Mutations in a minibinder against Albimonas RidA

The target is the enamine deaminase RidA from Albimonas, a member of the YjgF/YER057c/UK114 family.

Target sequence: MKRTPVNPLDWSAALPMSQGELIEGASRRLRIAGQGELWEDPDDPAGLGVGCPGDMARQLEAALSNVDAVLSAAGMARRHLVQVRLLTTDMRALLAEADAYAAWIAEAGVAPPLTLIGVAALVHPDLMVMVEAEAEA

Starting minibinder sequence: SLSKMSGTVVFPDGTIVTVRAKIKNGKLELEIKLLVPSGEISEESLKRIEELIDRLNSFETVEEVYDLMSEYIKKYNR

Structure prediction before any mutation:
């Protein structure tokens, strides 16, 4: 697989992302559902428990570590990420943790396109952030 | 006053350990799950998992569990 960063504009030069990335010769694709600080909870109305309620830093760390786990289970690694989306109910809290994402992706030596999205709600009221991603190899 | 958490460590051989912690009836309750995608655990990963479990079993708070899992995640996840 060959990856070519495509950055024709200046607005993201200091950010840990490419504006676009041309992918050539990939034979495997992994789509990663939104990951968060979540588990099975039969006592919850949605069947879901949320860890670290109110704590963006800890929830983001858990979400990113779950992405690592999904990658590993598919025989891939963080360096295979080609798209990342961070979905949050609290954009100011998420931006305060931007260095955590930057460090996490820098360890893999890649800069896939990234979108940060503010949403009105996530699947549980205590859930502040989810990470959706795609990988190719 | 952290009341519940989960954390997931990925070791260099691809072995995945998920730890969930909560307080139930005033006591720390742990759930530990292991996934071995390769079908075989390396000797080094087995030693690290045994050390992790031994330390986890000495804890009484969710915050202690979180701090240790965060340490392992930062050290091993790639």
């Amino acid at each position: 697989m060959k990856r070519t960063p495509v950055n024709p504009l200046d607005w993201s030069a200091a950010l840990p992302m490419s504006q676009g990335e041309l992918i050539e010769g990939a034979s495997r694709r992994l789509r990663i559902a939104g990951q968060g600080e979540l588990w099975e909870d039969p006592d919850d109305p949605a069947g879901l428990g949320v860890g670290c309620p109110g704590d963006m830093a800890r929830q983001l760390e858990a979400a990113l570590s779950n992405v690592d786990a999904v990658l590993s289970a598919a025989g891939m690694a963080r360096r295979h990420l080609v798209q990342v989306r961070l979905l949050t109910t609290d954009m100011r809290a998420l931006l305060a943790e931007a260095d955590a994402y930057a460090a996490w992706i820098a360890e893999a030596g890649v800069a896939p396109p990234l979108t940060l999205i503010g949403v009105a709600a996530l699947v549980h009221p205590d859930l502040m952030v989810m990470v959706e991603a795609e990988a190719e190899a | 006053s952290l009341s519940k958490m989960s954390g997931t460590v990925v070791f260099p051989d691809g072995t995945i350990v998920t730890v969930r912690a909560k307080i139930k009836n005033g006591k720390l309750e742990l759930e530990i799950k292991l996934l071995v995608p390769s079908g075989e655990i390396s000797e080094e990963s087995l030693k690290r998992i045994e050390e992790l479990i031994d330390r986890l079993n000495s804890f009484e708070t969710v915050e202690e569990v979180y701090d240790l899992m965060s340490e392992y995640i930062k050290k091993y996840n790639r």

All structures and effects described here are computed, and none has been confirmed by experiment.

Against the target, S6D/R78Y makes for a far worse predicted binder than the starting design, which is the first template. On the binder's first strand, D6 keeps a backbone hydrogen bond to target E37 but loses serine's other bond to it and the packing on target W39. At the C-terminus, binder R78 forms a salt bridge with target E107 and a backbone bond with the target's own R78, whereas tyrosine only rests against E107. Both mutations make the binder more negative near a target glutamate, which may contribute to the loss.

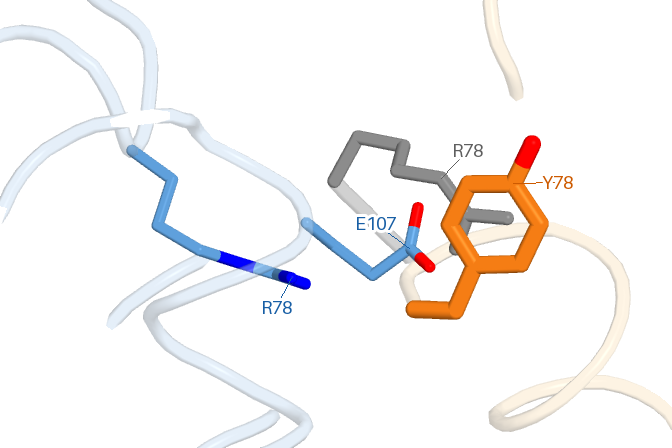
R78Y near target R78 and E107, with the old binder laid onto the new pose, the old side chain in gray, the new one in orange and target residues in blue. Throughout, dashed lines are the polar contacts of just the one model drawn; the discussion ignores those that don't recur across predictions.

Per the model, P37V/I73L/R78Y probably impairs recognition of the target severely. V37, in a binder loop, adds target S72 to proline's contact with A73, and L73, on the second helix, reaches target E61 as well as S65. Y78 again gives up the arginine's polar bonds, this time lying against target W104. R78Y is common to both mutants so far, which makes it a suspect, though it is not tested alone.

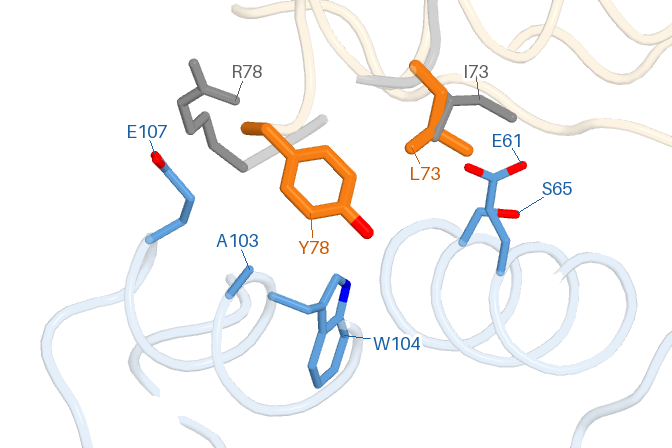
R78Y and I73L with target E61, S65, A103, W104 and E107, the old binder laid onto the new pose.

For K4I/I16E, the predicted outcome is a large loss of affinity. In the template, binder K4 lies against target W39 and forms a backbone bond with C52, while binder I16, on the second strand, covers target A69, S72 and A73. The mutant cannot be placed reliably, so its contacts are unknown. A charged glutamate is plausibly a poor match for that alanine-rich patch, but the lost lysine may matter too.

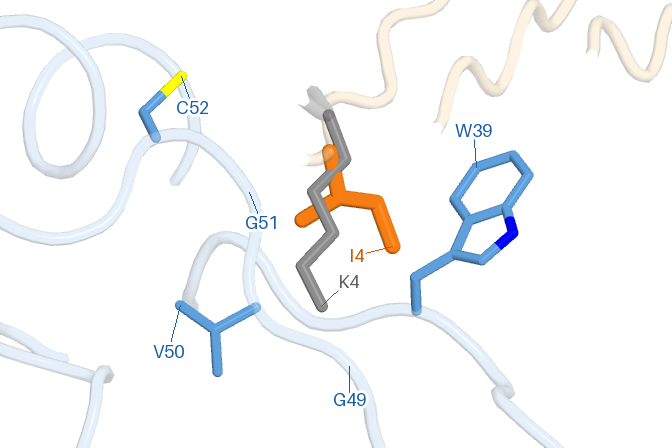
K4I beside target W39, G49, V50, G51 and C52.

As a result of Y66Q, predicted affinity decreases. Y66, on the binder's second helix, packs against target C52 and R58 and hydrogen-bonds to E61. Glutamine retains only the R58 contact, and a new salt bridge from binder D67 to that arginine does not make up the difference. The site seems to suit a broad ring tipped with a hydroxyl.

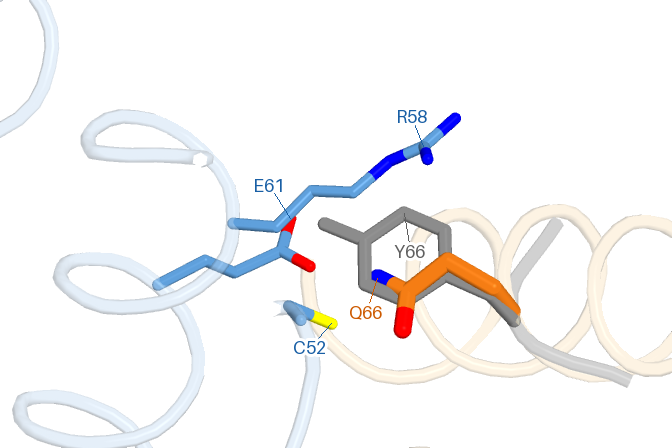
Y66Q with target C52, R58 and E61.

S70V yields a binder that is expected to grip the target less firmly than the template does. One helical turn beyond Y66, binder S70 also hydrogen-bonds to target E61. Valine has no hydroxyl to offer the carboxylate and finds no stable contact in exchange, which likely explains the drop.

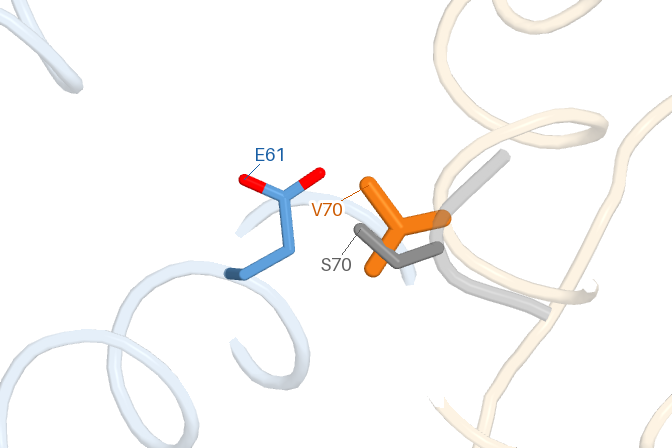
S70V next to target E61.

Against the target, T8S makes for a better predicted binder. T8, on the binder's first strand, hydrogen-bonds to target N66. Serine keeps that bond and adds packing and a backbone hydrogen bond with target S65, although binder Y66 loses touch with target C52. Removing the methyl group may let the strand settle more snugly against the target helix. This mutant becomes the template.

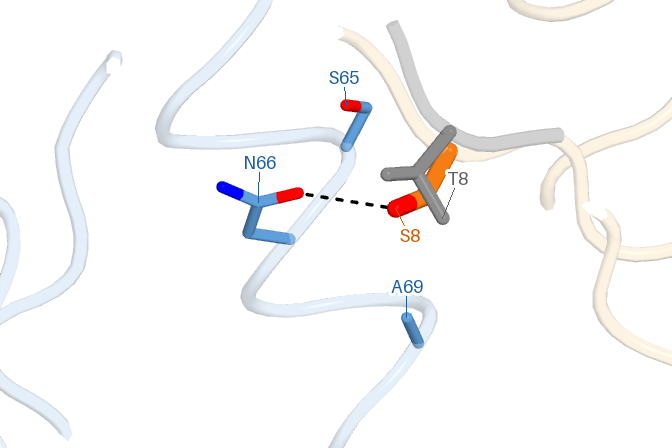
T8S with target S65, N66 and A69.

Per the model, S6E/L35K/Y66Q probably weakens recognition of the target greatly, and no dependable bound arrangement emerges. Y66Q is already unfavorable alone, and S6E puts an acid where the binder meets target E37. Binder L35, on the third strand, only grazes target A73, so any effect of lysine there might act through the binder's fold.

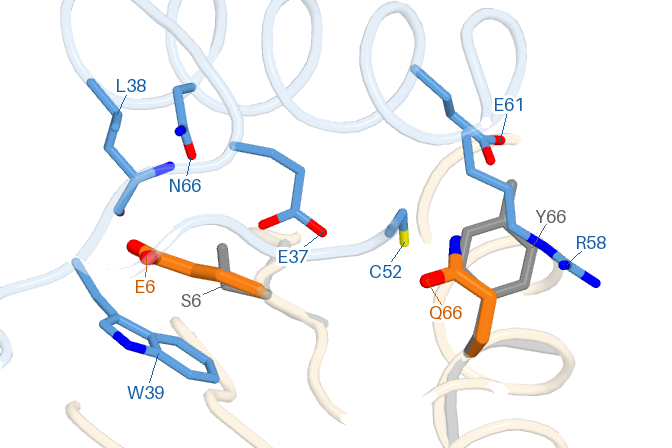
S6E and Y66Q among target E37, W39, C52, R58, E61 and N66, the mutant laid onto the template's pose.

For S8W/R78E, the prediction is a steep loss of affinity. The mutant's position on the target is uncertain, so only the old contacts offer clues. Tryptophan is probably too bulky for the spot where binder S8 bonds to target S65 and N66. Glutamate at binder position 78 could turn the attraction to target E107 into repulsion.

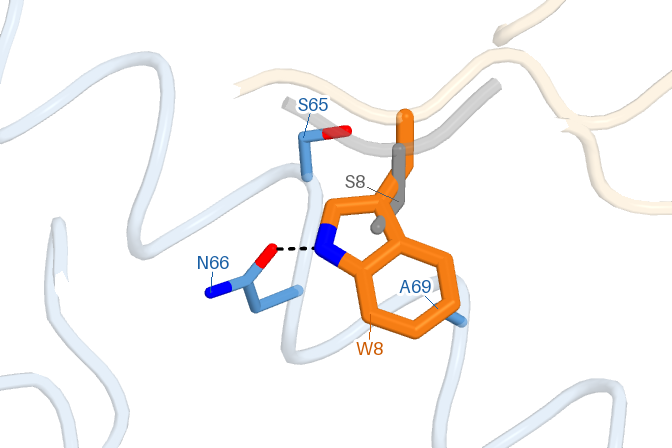
S8W beside target S65, N66 and A69.

As a result of M5Y/S8W/K22W, computed affinity falls sharply, again without a trustworthy binding mode. In the template, binder M5 only brushes the target around W39 and C52, and binder K22 lies against W39. Both mutants carrying S8W fare very poorly, which fits a lack of room at position 8, but the other new rings could share the blame.

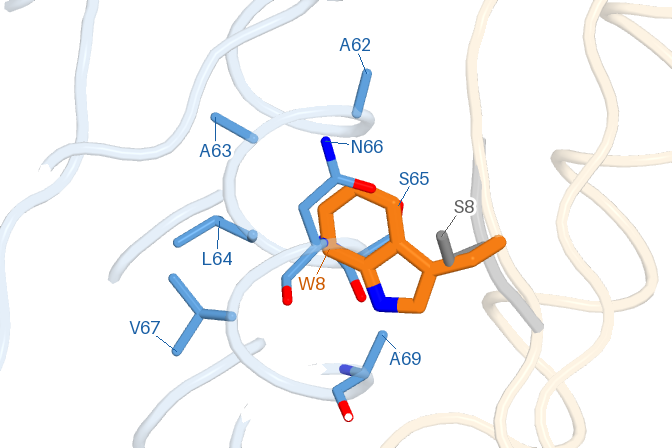
S8W against the target stretch from A62 to A69, the mutant laid onto the template's pose.

G7L/I73V yields a binder that is predicted to hold the target more firmly than the template does. Binder G7 makes little contact from the first strand, whereas leucine packs against target E61 and A62. V73 keeps isoleucine's contact with target S65. Binder Y66 regains target C52, packs on E61 and bonds to the backbone of R58, while binder S6 loses one bond to target E37. Leucine may be filling an empty space, though the two mutations are not tested separately. Both enter the template.

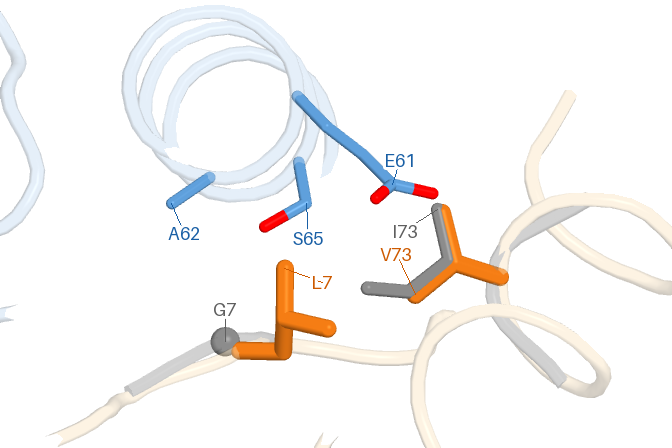
G7L and I73V with target E61, A62 and S65.

Against the target, N57Y makes for an essentially unchanged binder in the prediction. Position 57 is on the binder's first helix, and neither residue has a lasting contact with the target. Binder K4 picks up a contact with target V50, to no evident effect. The template stays as it is.

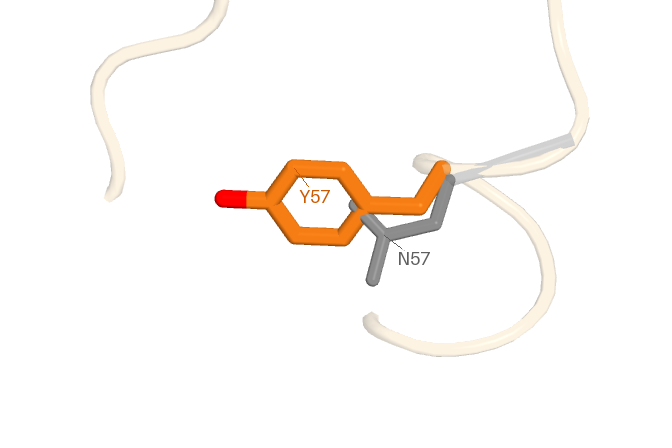
N57Y, with no target residue close enough to be drawn.

Per the model, S3T/S8N/N57Y probably enhances recognition of the target. Binder positions 3 and 57 make no stable contact before or after. N8 keeps serine's interactions and adds a further hydrogen bond to target S65 and packing against A69, and binder K4 now touches target G51. The amide, able both to donate and to accept hydrogen bonds, is the likeliest source of the gain, since N57Y alone is neutral, but a role for S3T cannot be excluded. All three mutations are carried forward.

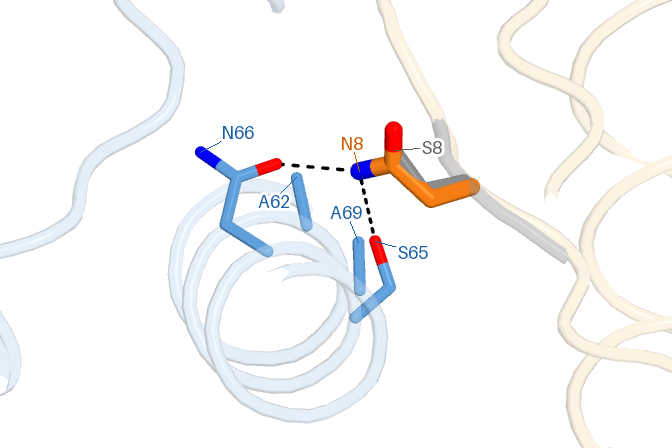
S8N with target A62, S65, N66 and A69.

For R20Y/E63D/N77Q, the expected outcome is a large loss of affinity. Binder Y20 lies on target W39 as arginine does, and binder Q77 preserves asparagine's contacts with target D68 and R78. The clearest change is on the second helix, where binder E63 forms a salt bridge with target R58 and the shorter aspartate hardly reaches it. Binder N8 also loses its backbone bond to target S65 and its contact with A69. These losses may add up, but no single mutation can be assigned the result.

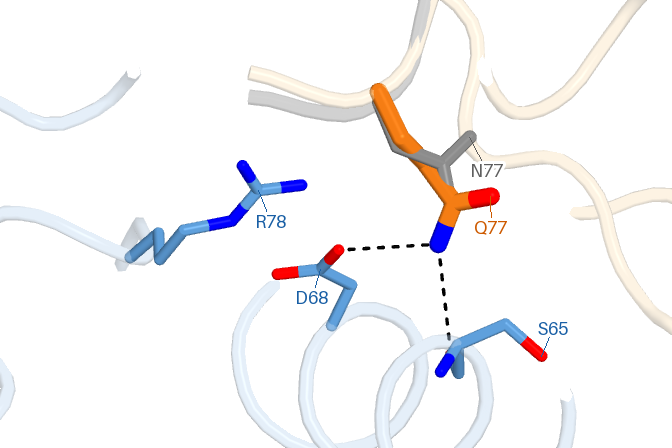
N77Q with target S65, D68 and R78.

As a result of L7M/R20L/Y66V, modelled affinity drops steeply. Binder M7 still meets target E61 and A62, and binder L20 still meets target W39. V66, however, keeps only the packing on target R58 out of tyrosine's network with C52, R58 and E61. Binder K4 also loses its salt bridge to target D41 and its contacts with G51 and C52. Together with Y66Q, this suggests that the tyrosine is hard to replace, though the other mutations may contribute.

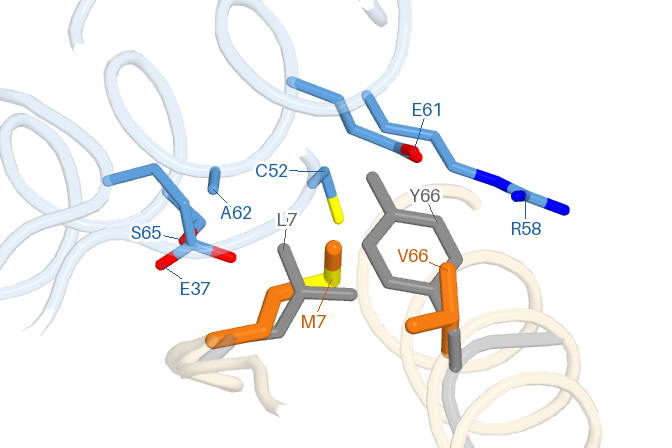
Y66V and L7M with target E37, C52, R58, E61, A62 and S65.

N8M/K74R yields a binder whose predicted hold on the target is weaker than the template's. Binder M8 packs against target N66 and A69 but makes none of asparagine's hydrogen bonds. On the second helix, R74 forms a salt bridge with target E61, which lysine scarcely contacts, while binder L7 loses its packing there. The new ion pair apparently cannot offset the losses, consistent with position 8 needing a polar side chain.

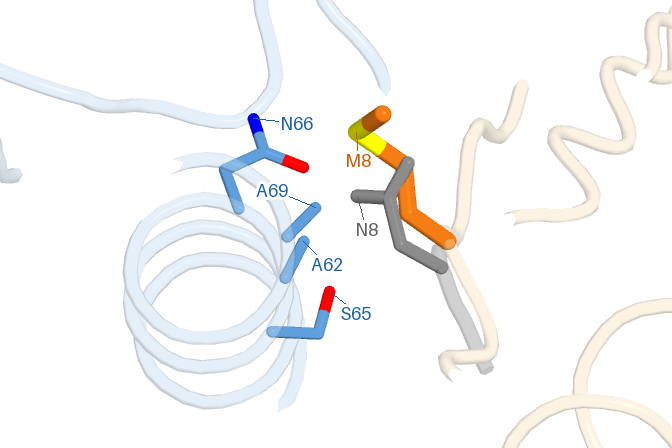
N8M with target A62, S65, N66 and A69.

Against the target, S6H/L7N/I16F makes for a worse predicted binder. Binder H6 gains hydrogen bonds to target E37 and N66 but leaves W39. N7 trades leucine's packing on target E61 and A62 for a bond to S65, and F16 covers the same patch as isoleucine. Binder Y66 also loses target C52 and the backbone bond to R58, both of which appeared with G7L/I73V. This hints that leucine helps seat the tyrosine, although L7N is not isolated.

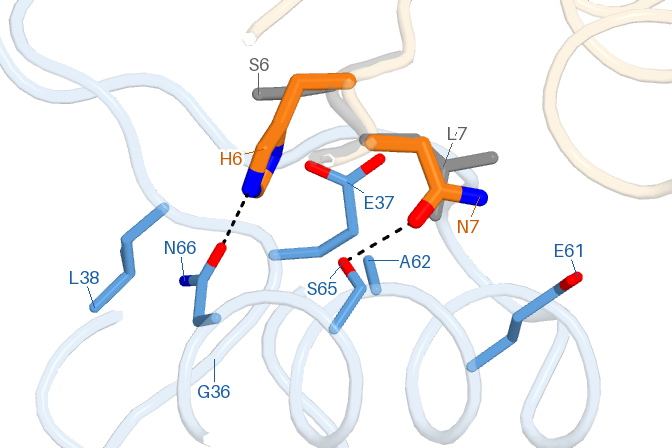
S6H and L7N with target E37, E61, A62, S65 and N66.

Per the model, S6N probably impairs recognition of the target. Asparagine keeps serine's backbone bond to target E37 and its packing on W39, and the only contact lost is between binder K4 and target G51. The contacts do not really explain the decline.

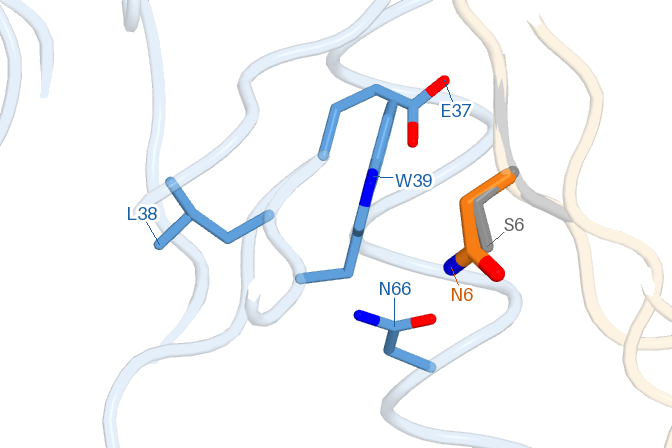
S6N with target E37, L38, W39 and N66.

The best design overall is the template obtained with S3T/S8N/N57Y. It differs from the start by S3T/G7L/T8N/N57Y/I73V and is predicted to bind far better, with a confidently modelled interface.

Final sequence: SLTKMSLNVVFPDGTIVTVRAKIKNGKLELEIKLLVPSGEISEESLKRIEELIDRLYSFETVEEVYDLMSEYVKKYNR

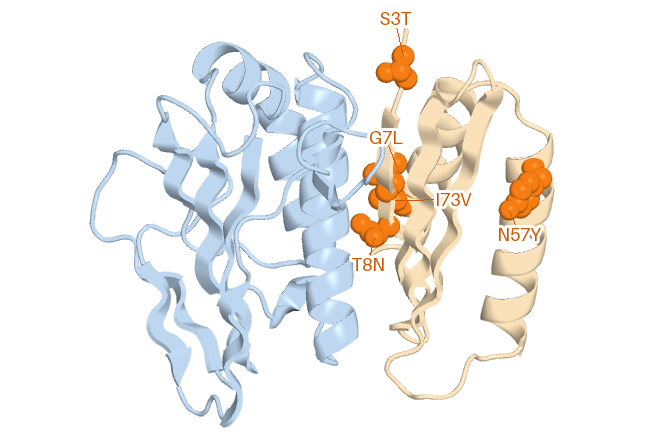
The final complex, with the target in pale blue, the binder in pale orange and the side chains that differ from the start as orange spheres.

The predictions favor a binder that fits closely along the target helix from R58 to A73. On the first strand, they favor leucine at position 7 against target E61 and A62, and a compact polar residue at position 8 against target S65 and N66, with asparagine in the best design. On the second helix, single mutations support Y66 and S70, whose hydroxyls bond to target E61. Serine is also the preferred residue at position 6, beside target E37 and W39.

Other preferences are less certain because they rest on combined mutations or on the structure alone. They include a hydrophobic residue at position 16 over target A69 and A73, valine at 73 against target S65, glutamate at 63 to reach target R58, and the arginines at binder positions 20 and 78. Binder K4, K22 and K24 complement the acidic target loop holding D41, D43 and D44. The predictions argue against acids at positions 6 and 16, tryptophan or methionine at 8, shortening the acid at 63, and losing the hydroxyl-bearing side chains at 66 and 70.